# Mutating an antibody Fv against ribosomal protein uL22

The target was bacterial large ribosomal subunit protein uL22: MEARAITRFVRLSPRKARLVADQVRGKRVEDALNILKFVPKRSASILAKTLRSAVANAEATQSVDVDRLYVKRITVDEGGMWKRFMPRAMGRATRVRKRLSHITVVVDEKE

The starting Fv, numbered sequentially along its heavy (H:) and light (L:) chains, with target residues left unprefixed: VH: EVQLVESGGGLVQPGGSLRLSCAASGYETHFLYPHWVRQAPGKGLEWVARVFFLRPTSSYNQKFKGRFTLSVDNSKNTAYLQMNSLRAEDTAVYYCARSSFKWWGQGTLVTVSS VL: DIQMTQSPSSLSASVGDRVTITCRSSQSNNKDNKRSTVHWYQQKPGKAPKLLIYTAFKPPSGVPSRFSGSGSGTDFTLTISSLQPEDFATYFCSQKRKGRKTFGQGTKVEIK

In silico complex, binder last:
Amino acid sequence: MEARAITRFVRLSPRKARLVADQVRGKRVEDALNILKFVPKRSASILAKTLRSAVANAEATQSVDVDRLYVKRITVDEGGMWKRFMPRAMGRATRVRKRLSHITVVVDEKE
Amino acid sequence: EVQLVESGGGLVQPGGSLRLSCAASGYETHFLYPHWVRQAPGKGLEWVARVFFLRPTSSYNQKFKGRFTLSVDNSKNTAYLQMNSLRAEDTAVYYCARSSFKWWGQGTLVTVSS
Amino acid sequence: DIQMTQSPSSLSASVGDRVTITCRSSQSNNKDNKRSTVHWYQQKPGKAPKLLIYTAFKPPSGVPSRFSGSGSGTDFTLTISSLQPEDFATYFCSQKRKGRKTFGQGTKVEIK
Repeated sequence: MEARAITRFVRLSPRKARLVADQVRGKRVEDALNILKFVPKRSASILAKTLRSAVANAEATQSVDVDRLYVKRITVDEGGMWKRFMPRAMGRATRVRKRLSHITVVVDEKE
Repeated sequence: EVQLVESGGGLVQPGGSLRLSCAASGYETHFLYPHWVRQAPGKGLEWVARVFFLRPTSSYNQKFKGRFTLSVDNSKNTAYLQMNSLRAEDTAVYYCARSSFKWWGQGTLVTVSS
Repeated sequence: DIQMTQSPSSLSASVGDRVTITCRSSQSNNKDNKRSTVHWYQQKPGKAPKLLIYTAFKPPSGVPSRFSGSGSGTDFTLTISSLQPEDFATYFCSQKRKGRKTFGQGTKVEIK
């Protein structure tokens, strides 16, 4: 039986996050966490946190062997955009656009 | 390969306390779901407890609840079993196991006697 | 709590014999064998147990083909098709539910 976790409205570019997600799709959870540990990007930390949450959900809600879990699906969806003002010299301010992502991780026991 | 090393066993008097350690080598950051299992001399296997390393919560065989406490040190990839109010029937070899009990340590002997 | 009952508690057999060990769970799993939490272990004197069959029927790499597992629901079987000298050991079944593990009492396989 599968379990999932979602981290919504993360300040990450979906394209950048998908590159990291691709490295762990289909991997055993232990291998995926080790890969993410050595990727020096904020997206890797957030993907790892979401993956750990999915594993915890599998442990808490289903009679599955956590040691046999793998990343069945990992997707990064567009979550819209935050608009912010950044102060500049001479009393001016500039709008800065920051992309958001929704990260979904699904784990399941490997056949 | 993963190796599990138990330590901390020994001789203790009834009512005493002892802390066992289980350290994983070769796979230090992914000690997700360690278990403790014991085997009294000439007897079968008895599950004691587990800890979930990602969310350090513990589950106990009800027989030991209140006397045995698990903890983790995330910086050392080590799980601990604190055993209090020990009794003669707690005499056993204590094993650490993980990965659906694919990996077992060689065990540490706990002897409780006067 | 789930209780696992093995049968027989011990047996004597000769090299070349077919040996069958049965394990019965006190509660139905209601799942097919590929999703079972039932595992089988071999333990030789003075050694830690060794995983022999996982999920009721899957041997890990390196386990000889003479070992096989079957069963569903509450009844599970370990079969050794042609007993070898190194197979004289104690065999345990186990089940895990909701993070709790229960072992059978063990089956000692001895030389006849």

All structures and binding changes here were computed, not measured.

## Variant 1

Mutating Y to H at position H:27, R to K at H:50, F to W at H:52 and R to K at L:97 was predicted to weaken binding. No reliable pose emerged. Originally, H:Y27 hydrogen-bonded to D31, while in CDR-H2, H:R50 paired with E59 and H:F52 packed against helical V55, A56 and E59. Lysine may have fallen short, or tryptophan crowded the helix.

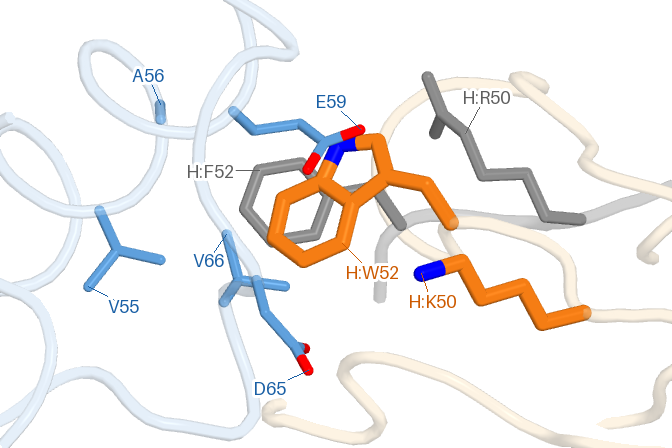
F to W at H:52 and R to K at H:50 near V55, A56 and E59, with old side chains gray, new ones orange and target residues blue. In every panel, a dashed line is a polar contact in that particular model; the text counts only contacts that most of the models share.

## Variant 2

With H to E at position H:30, Y to T at H:33 and T to R at H:57, predicted binding improved. In CDR-H1, H:E30 traded packing against the target's E30 and L33 for a salt bridge to R52, and H:T33 hydrogen-bonded to D67, which tyrosine had only grazed. Previously idle, H:57 now paired with E59. Better charge and polar matching plausibly helped, and this became the working design.

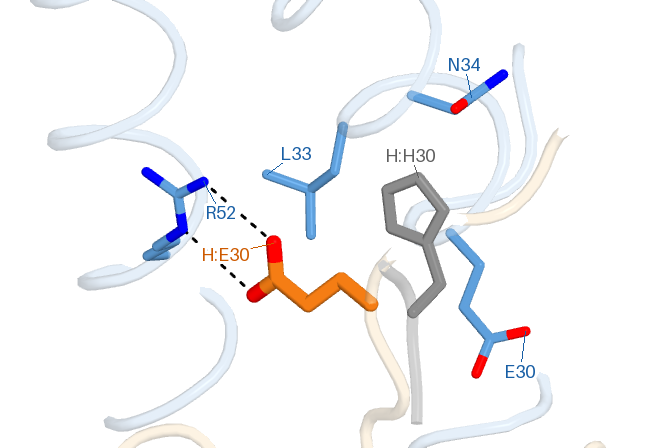
H to E at H:30 beside target E30, L33 and R52.

## Variant 3

Predicted affinity fell sharply with Y to M at position H:27, L to N at H:32, R to L at H:55 and R to S at H:57. The complex could not be placed confidently. H:L32 had packed against E30 and V66, H:R55 against A56, and serine could not replace the H:R57 salt bridge to E59.

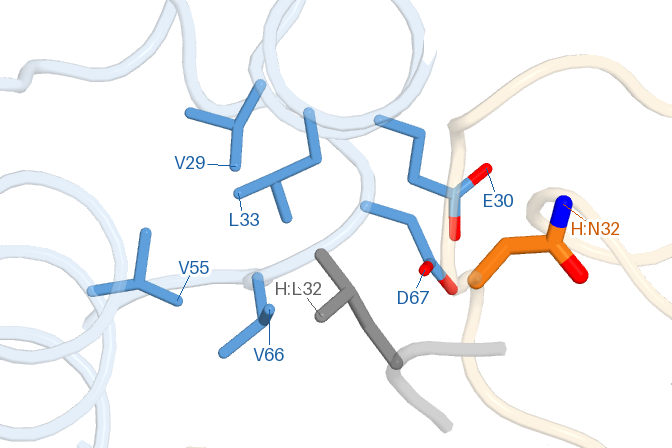
L to N at H:32, overlaid on the earlier pose near E30 and V66.

## Variant 4

Y to T at position H:27, R to H at H:50 and F to R at H:52 were together predicted to be strongly deleterious, leaving no dependable pose. Histidine, short and mostly uncharged, was probably a poor partner for E59, while arginine put a charge where H:F52 had covered nonpolar V55, A56 and V66.

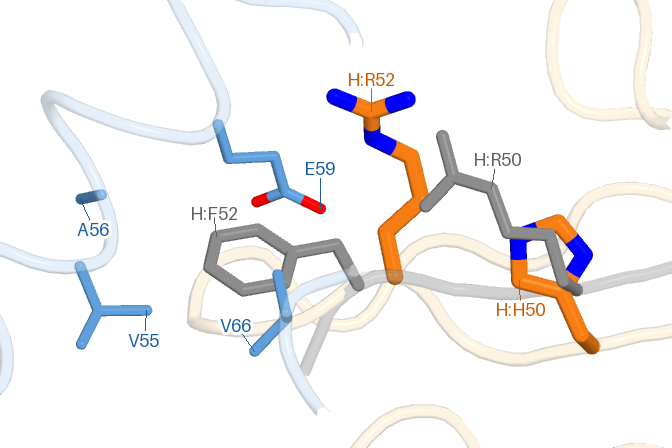
F to R at H:52 and R to H at H:50 near V55, A56, E59 and V66.

## Variant 5

L to V at position H:32 with L to M at H:54 was predicted to destabilize the complex severely. The docking became uncertain. These leucines had packed against E30 and V66, and R52 and V55, respectively. Both replacements were hydrophobic, suggesting that shape mattered at one or both sites.

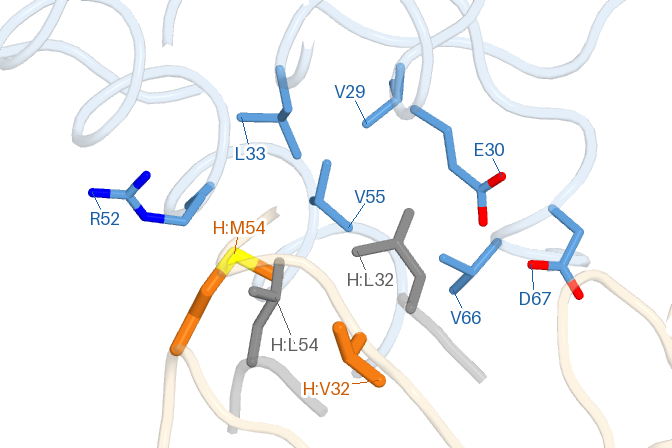
L to V at H:32 and L to M at H:54 near E30, R52, V55 and V66.

## Variant 6

In CDR-L3, K to N at position L:96 and K to W at L:101 were predicted to strengthen binding. The local contacts did not explain why: a salt bridge to D65 disappeared, and both new residues only brushed it. Elsewhere, the H:E28 backbone hydrogen-bonded to N34 and H:T29 packed against E30, although H:K102 approached the like-charged R28. Both mutations were carried forward.

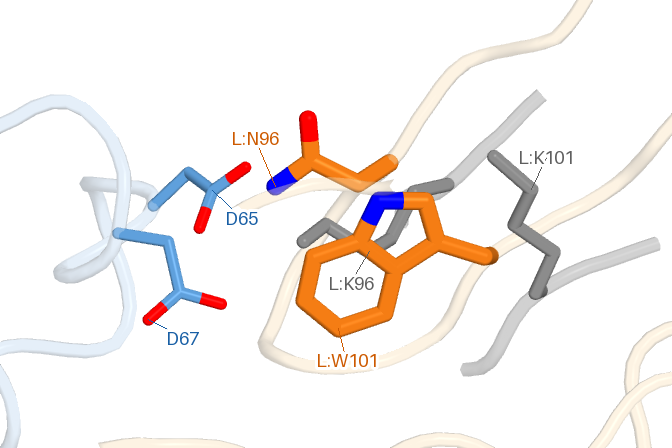
K to N at L:96 and K to W at L:101 near D65 and D67.

## Variant 7

Predicted binding was greatly reduced by F to K at position H:31, R to H at H:57 and Y to F at L:54. No convincing pose remained. H:F31 had only skimmed E30, and framework L:Y54 had rested on R68. H:R57 had paired with E59 and packed against Q62, making its loss a plausible contributor.

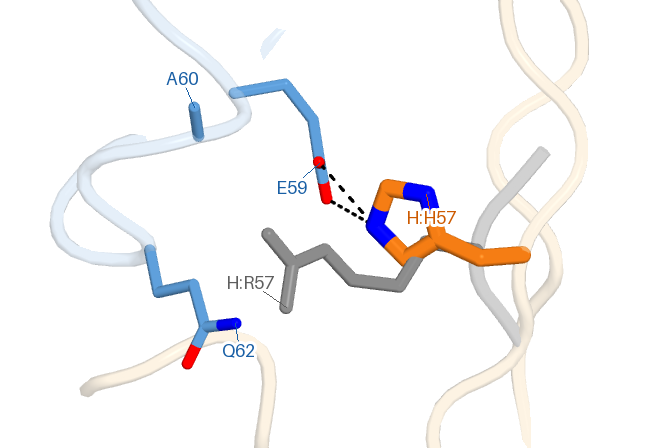
R to H at H:57 near E59, A60 and Q62.

## Variant 8

L to F at position H:54, S to A at H:99 and S to N at H:100 gave much lower predicted affinity, without a trustworthy pose. The CDR-H3 serines had hydrogen-bonded to E30 and D65, respectively. Alanine lacked the hydroxyl, and asparagine and phenylalanine may have fitted their sites poorly.

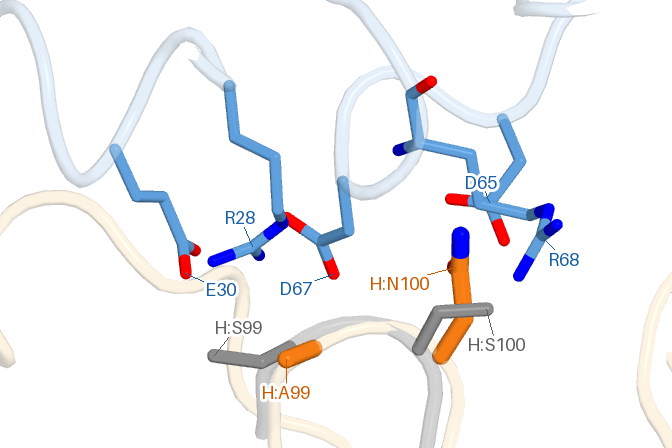
S to N at H:100 and S to A at H:99, overlaid on the earlier pose near E30, D65 and D67.

## Variant 9

S to Y at position H:99, D to E at L:32, R to F at L:35 and Y to R at L:54 were jointly predicted to be beneficial. The pose shifted. H:Y99 kept a hydrogen bond to E30 while also bonding to and packing against R28. In CDR-L1, L:F35 exchanged a D108 salt bridge for packing along E109, K110 and E111, while L:E32 made only glancing contacts. L:R54 bonded to the E111 backbone despite lying beside positive R68.

H:Y27 and H:F31 also settled against E30, though some other CDR-H1 packing was lost. Broader coverage may have outweighed the electrostatic costs, and this became the working design.

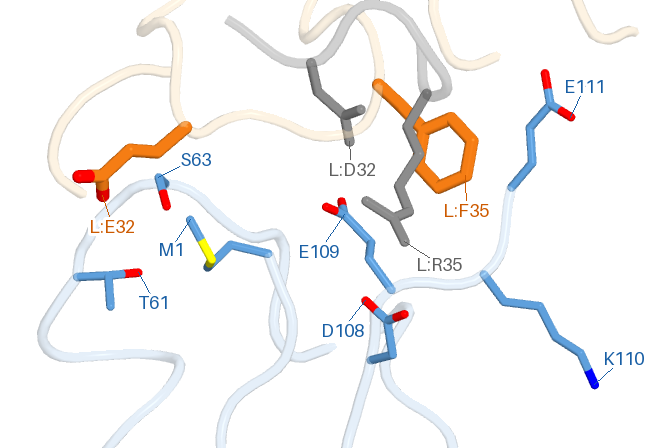
R to F at L:35 and D to E at L:32 near S63 and D108 through E111.

## Variant 10

Y to L at position H:99, N to S at L:33 and R to L at L:97 were predicted to weaken binding substantially. Leucine at H:99 lost both R28 and E30, L:33 switched from S63 to E109, and L:97 still made no lasting contact. The shifted pose gained salt bridges but lost CDR-H1 contacts with N34, apparently a poor exchange.

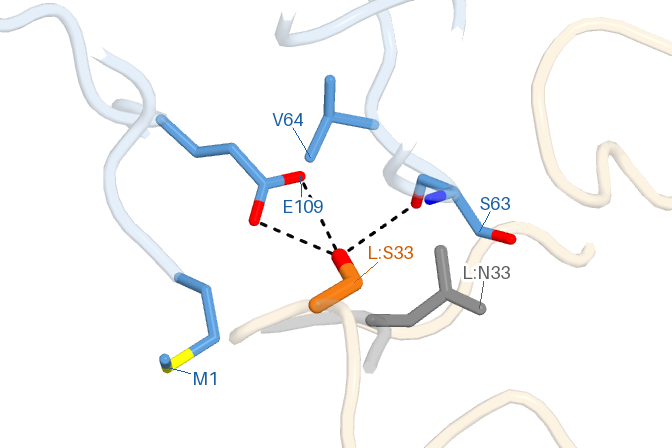
N to S at L:33 near S63 and E109.

## Variant 11

Predicted affinity was lower with T to G at position H:29, L to I at H:54 and R to Y at L:54. Glycine barely reached N34, isoleucine lost the contact with A56, and tyrosine packed against R68 and E111 without the backbone hydrogen bond. CDR-H1 also lost bonds to D31 and N34, which gains elsewhere seemingly could not offset.

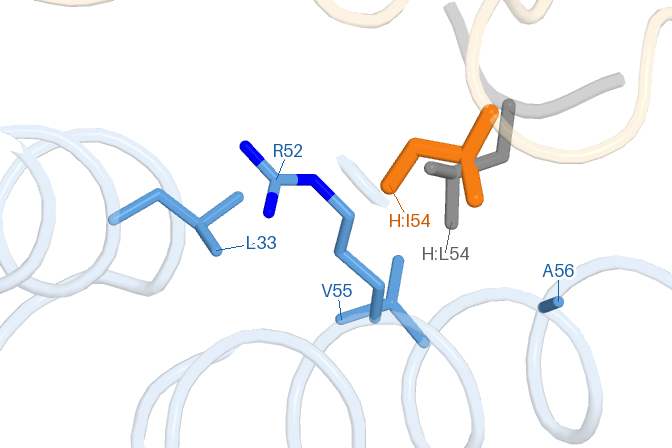
L to I at H:54 near R52, V55 and A56.

## Variant 12

F to L at position H:31, S to W at H:100 and R to Y at L:54 greatly reduced predicted binding. Tryptophan kept a hydrogen bond to D65 and added packing there and on R68. However, H:31 let go of E30, L33 and N34, L:54 disengaged, and H:Y27 and H:E28 lost contacts. Loosening of CDR-H1 probably contributed.

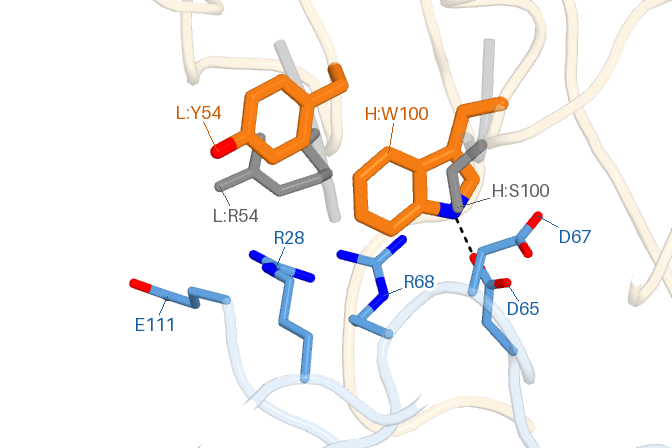
S to W at H:100 and R to Y at L:54 near D65, R68 and E111.

## Variant 13

Y to K at position H:27, L to N at H:32, E to L at L:32 and N to S at L:33 were predicted to destabilize the complex. In a shifted pose, H:K27 formed a salt bridge with E30 but lost tyrosine's bonds to D31 and N34. H:N32 replaced packing with a hydrogen bond to E30, and both light-chain positions left the target. The new polar contacts apparently did not compensate.

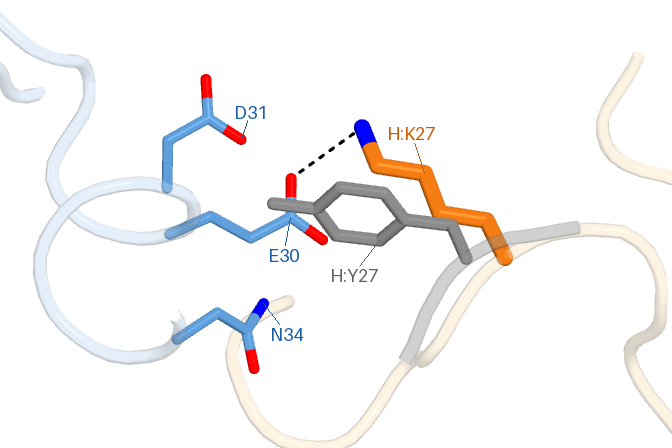
Y to K at H:27 near E30, D31 and N34.

## Variant 14

T to G at position H:29 with L to I at H:54 was predicted to be deleterious. The glycine backbone bonded to N34, but H:E28 lost its bond there, H:Y27 released D31, and isoleucine again missed A56. This pair therefore lowered predicted affinity even without variant 11's light-chain mutation.

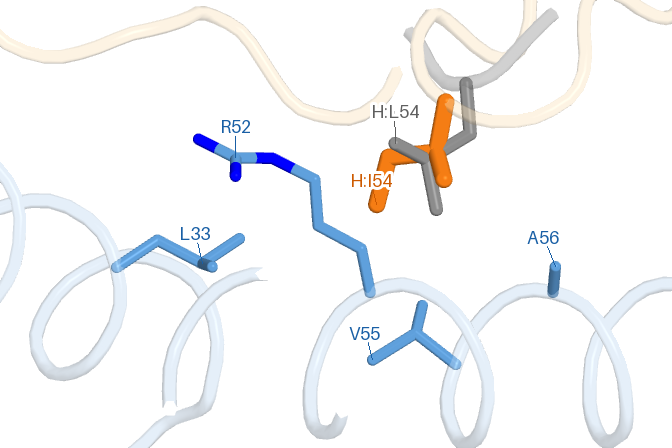
L to I at H:54 near L33, R52, V55 and A56.

## Variant 15

Predicted binding dropped steeply with L to R at position H:32, F to L at H:52, Y to F at H:99 and S to Q at H:100. No pose was well supported. The mutations put charge at a packing site, shrank the side chain covering V55 and V66, and removed hydroxyls serving R28, E30 and D65; their effects could not be separated.

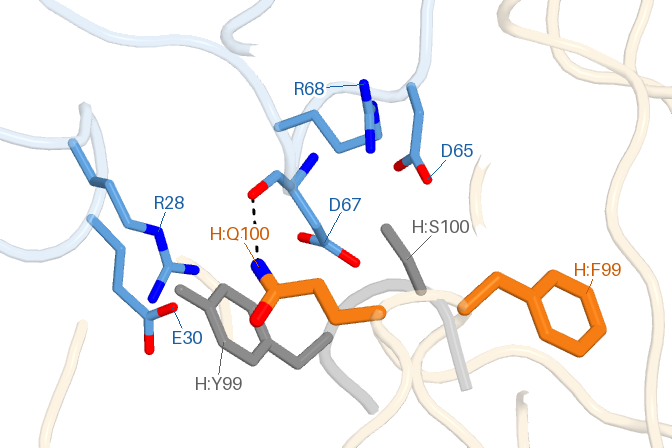
S to Q at H:100 and Y to F at H:99 near R28, E30 and D65.

## Variant 16

F to L at position H:52, S to A at H:100 and R to N at L:54 were predicted to weaken binding markedly. The pose was unresolved. Leucine probably covered less of the helix, alanine's side chain could not bond to D65, and asparagine may not have reached E111.

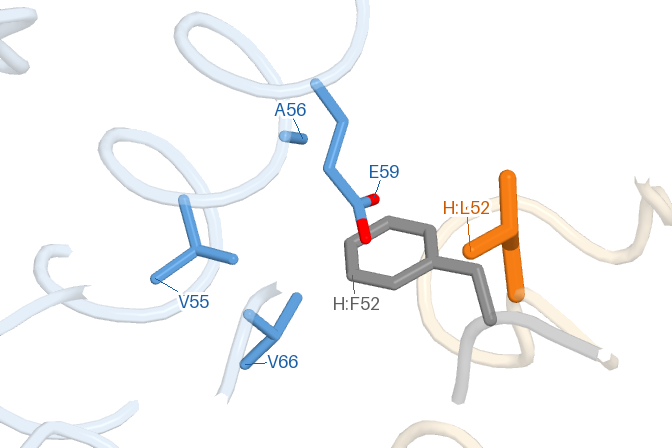
F to L at H:52 near V55, A56, E59 and V66.

## What the predictions favored

The best design was variant 9, which included the mutations of variants 2 and 6. It had a confidently modelled interface and much higher predicted affinity than the start.

Its sequence was: VH: EVQLVESGGGLVQPGGSLRLSCAASGYETEFLTPHWVRQAPGKGLEWVARVFFLRPRSSYNQKFKGRFTLSVDNSKNTAYLQMNSLRAEDTAVYYCARYSFKWWGQGTLVTVSS VL: DIQMTQSPSSLSASVGDRVTITCRSSQSNNKENKFSTVHWYQQKPGKAPKLLIRTAFKPPSGVPSRFSGSGSGTDFTLTISSLQPEDFATYFCSQNRKGRWTFGQGTKVEIK

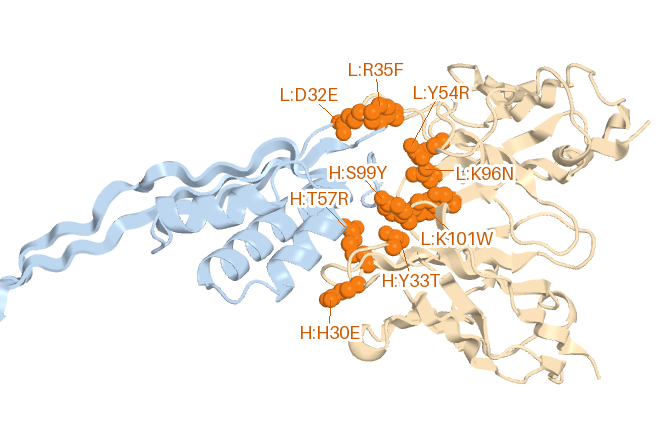
The final complex, with the target pale blue, the binder pale orange and mutated side chains as orange spheres.

Because mutations came in groups, individual preferences remained inferences. The predictions favored a hydrophobic center, with H:F52 and H:L54 on V55 and A56, flanked by H:R50 and H:R57 pairing with E59. Around target residues 28 to 34, they favored aromatic H:Y27, H:F31 and H:Y99, with the tyrosines supplying hydrogen bonds, alongside nonpolar H:L32. Acidic H:E30 found a basic partner, finally K37. Small hydroxyl residues, H:T33 and H:S100, suited D67 and D65, while L:N33 held S63 and L:K34, L:F35 and L:R54 engaged the C-terminal tail.

The changes to avoid were reshaping H:L32, H:F52 or H:L54, shortening the arginines facing E59, replacing H:S100, and giving up aromatic contacts around E30 and N34, even in exchange for new salt bridges.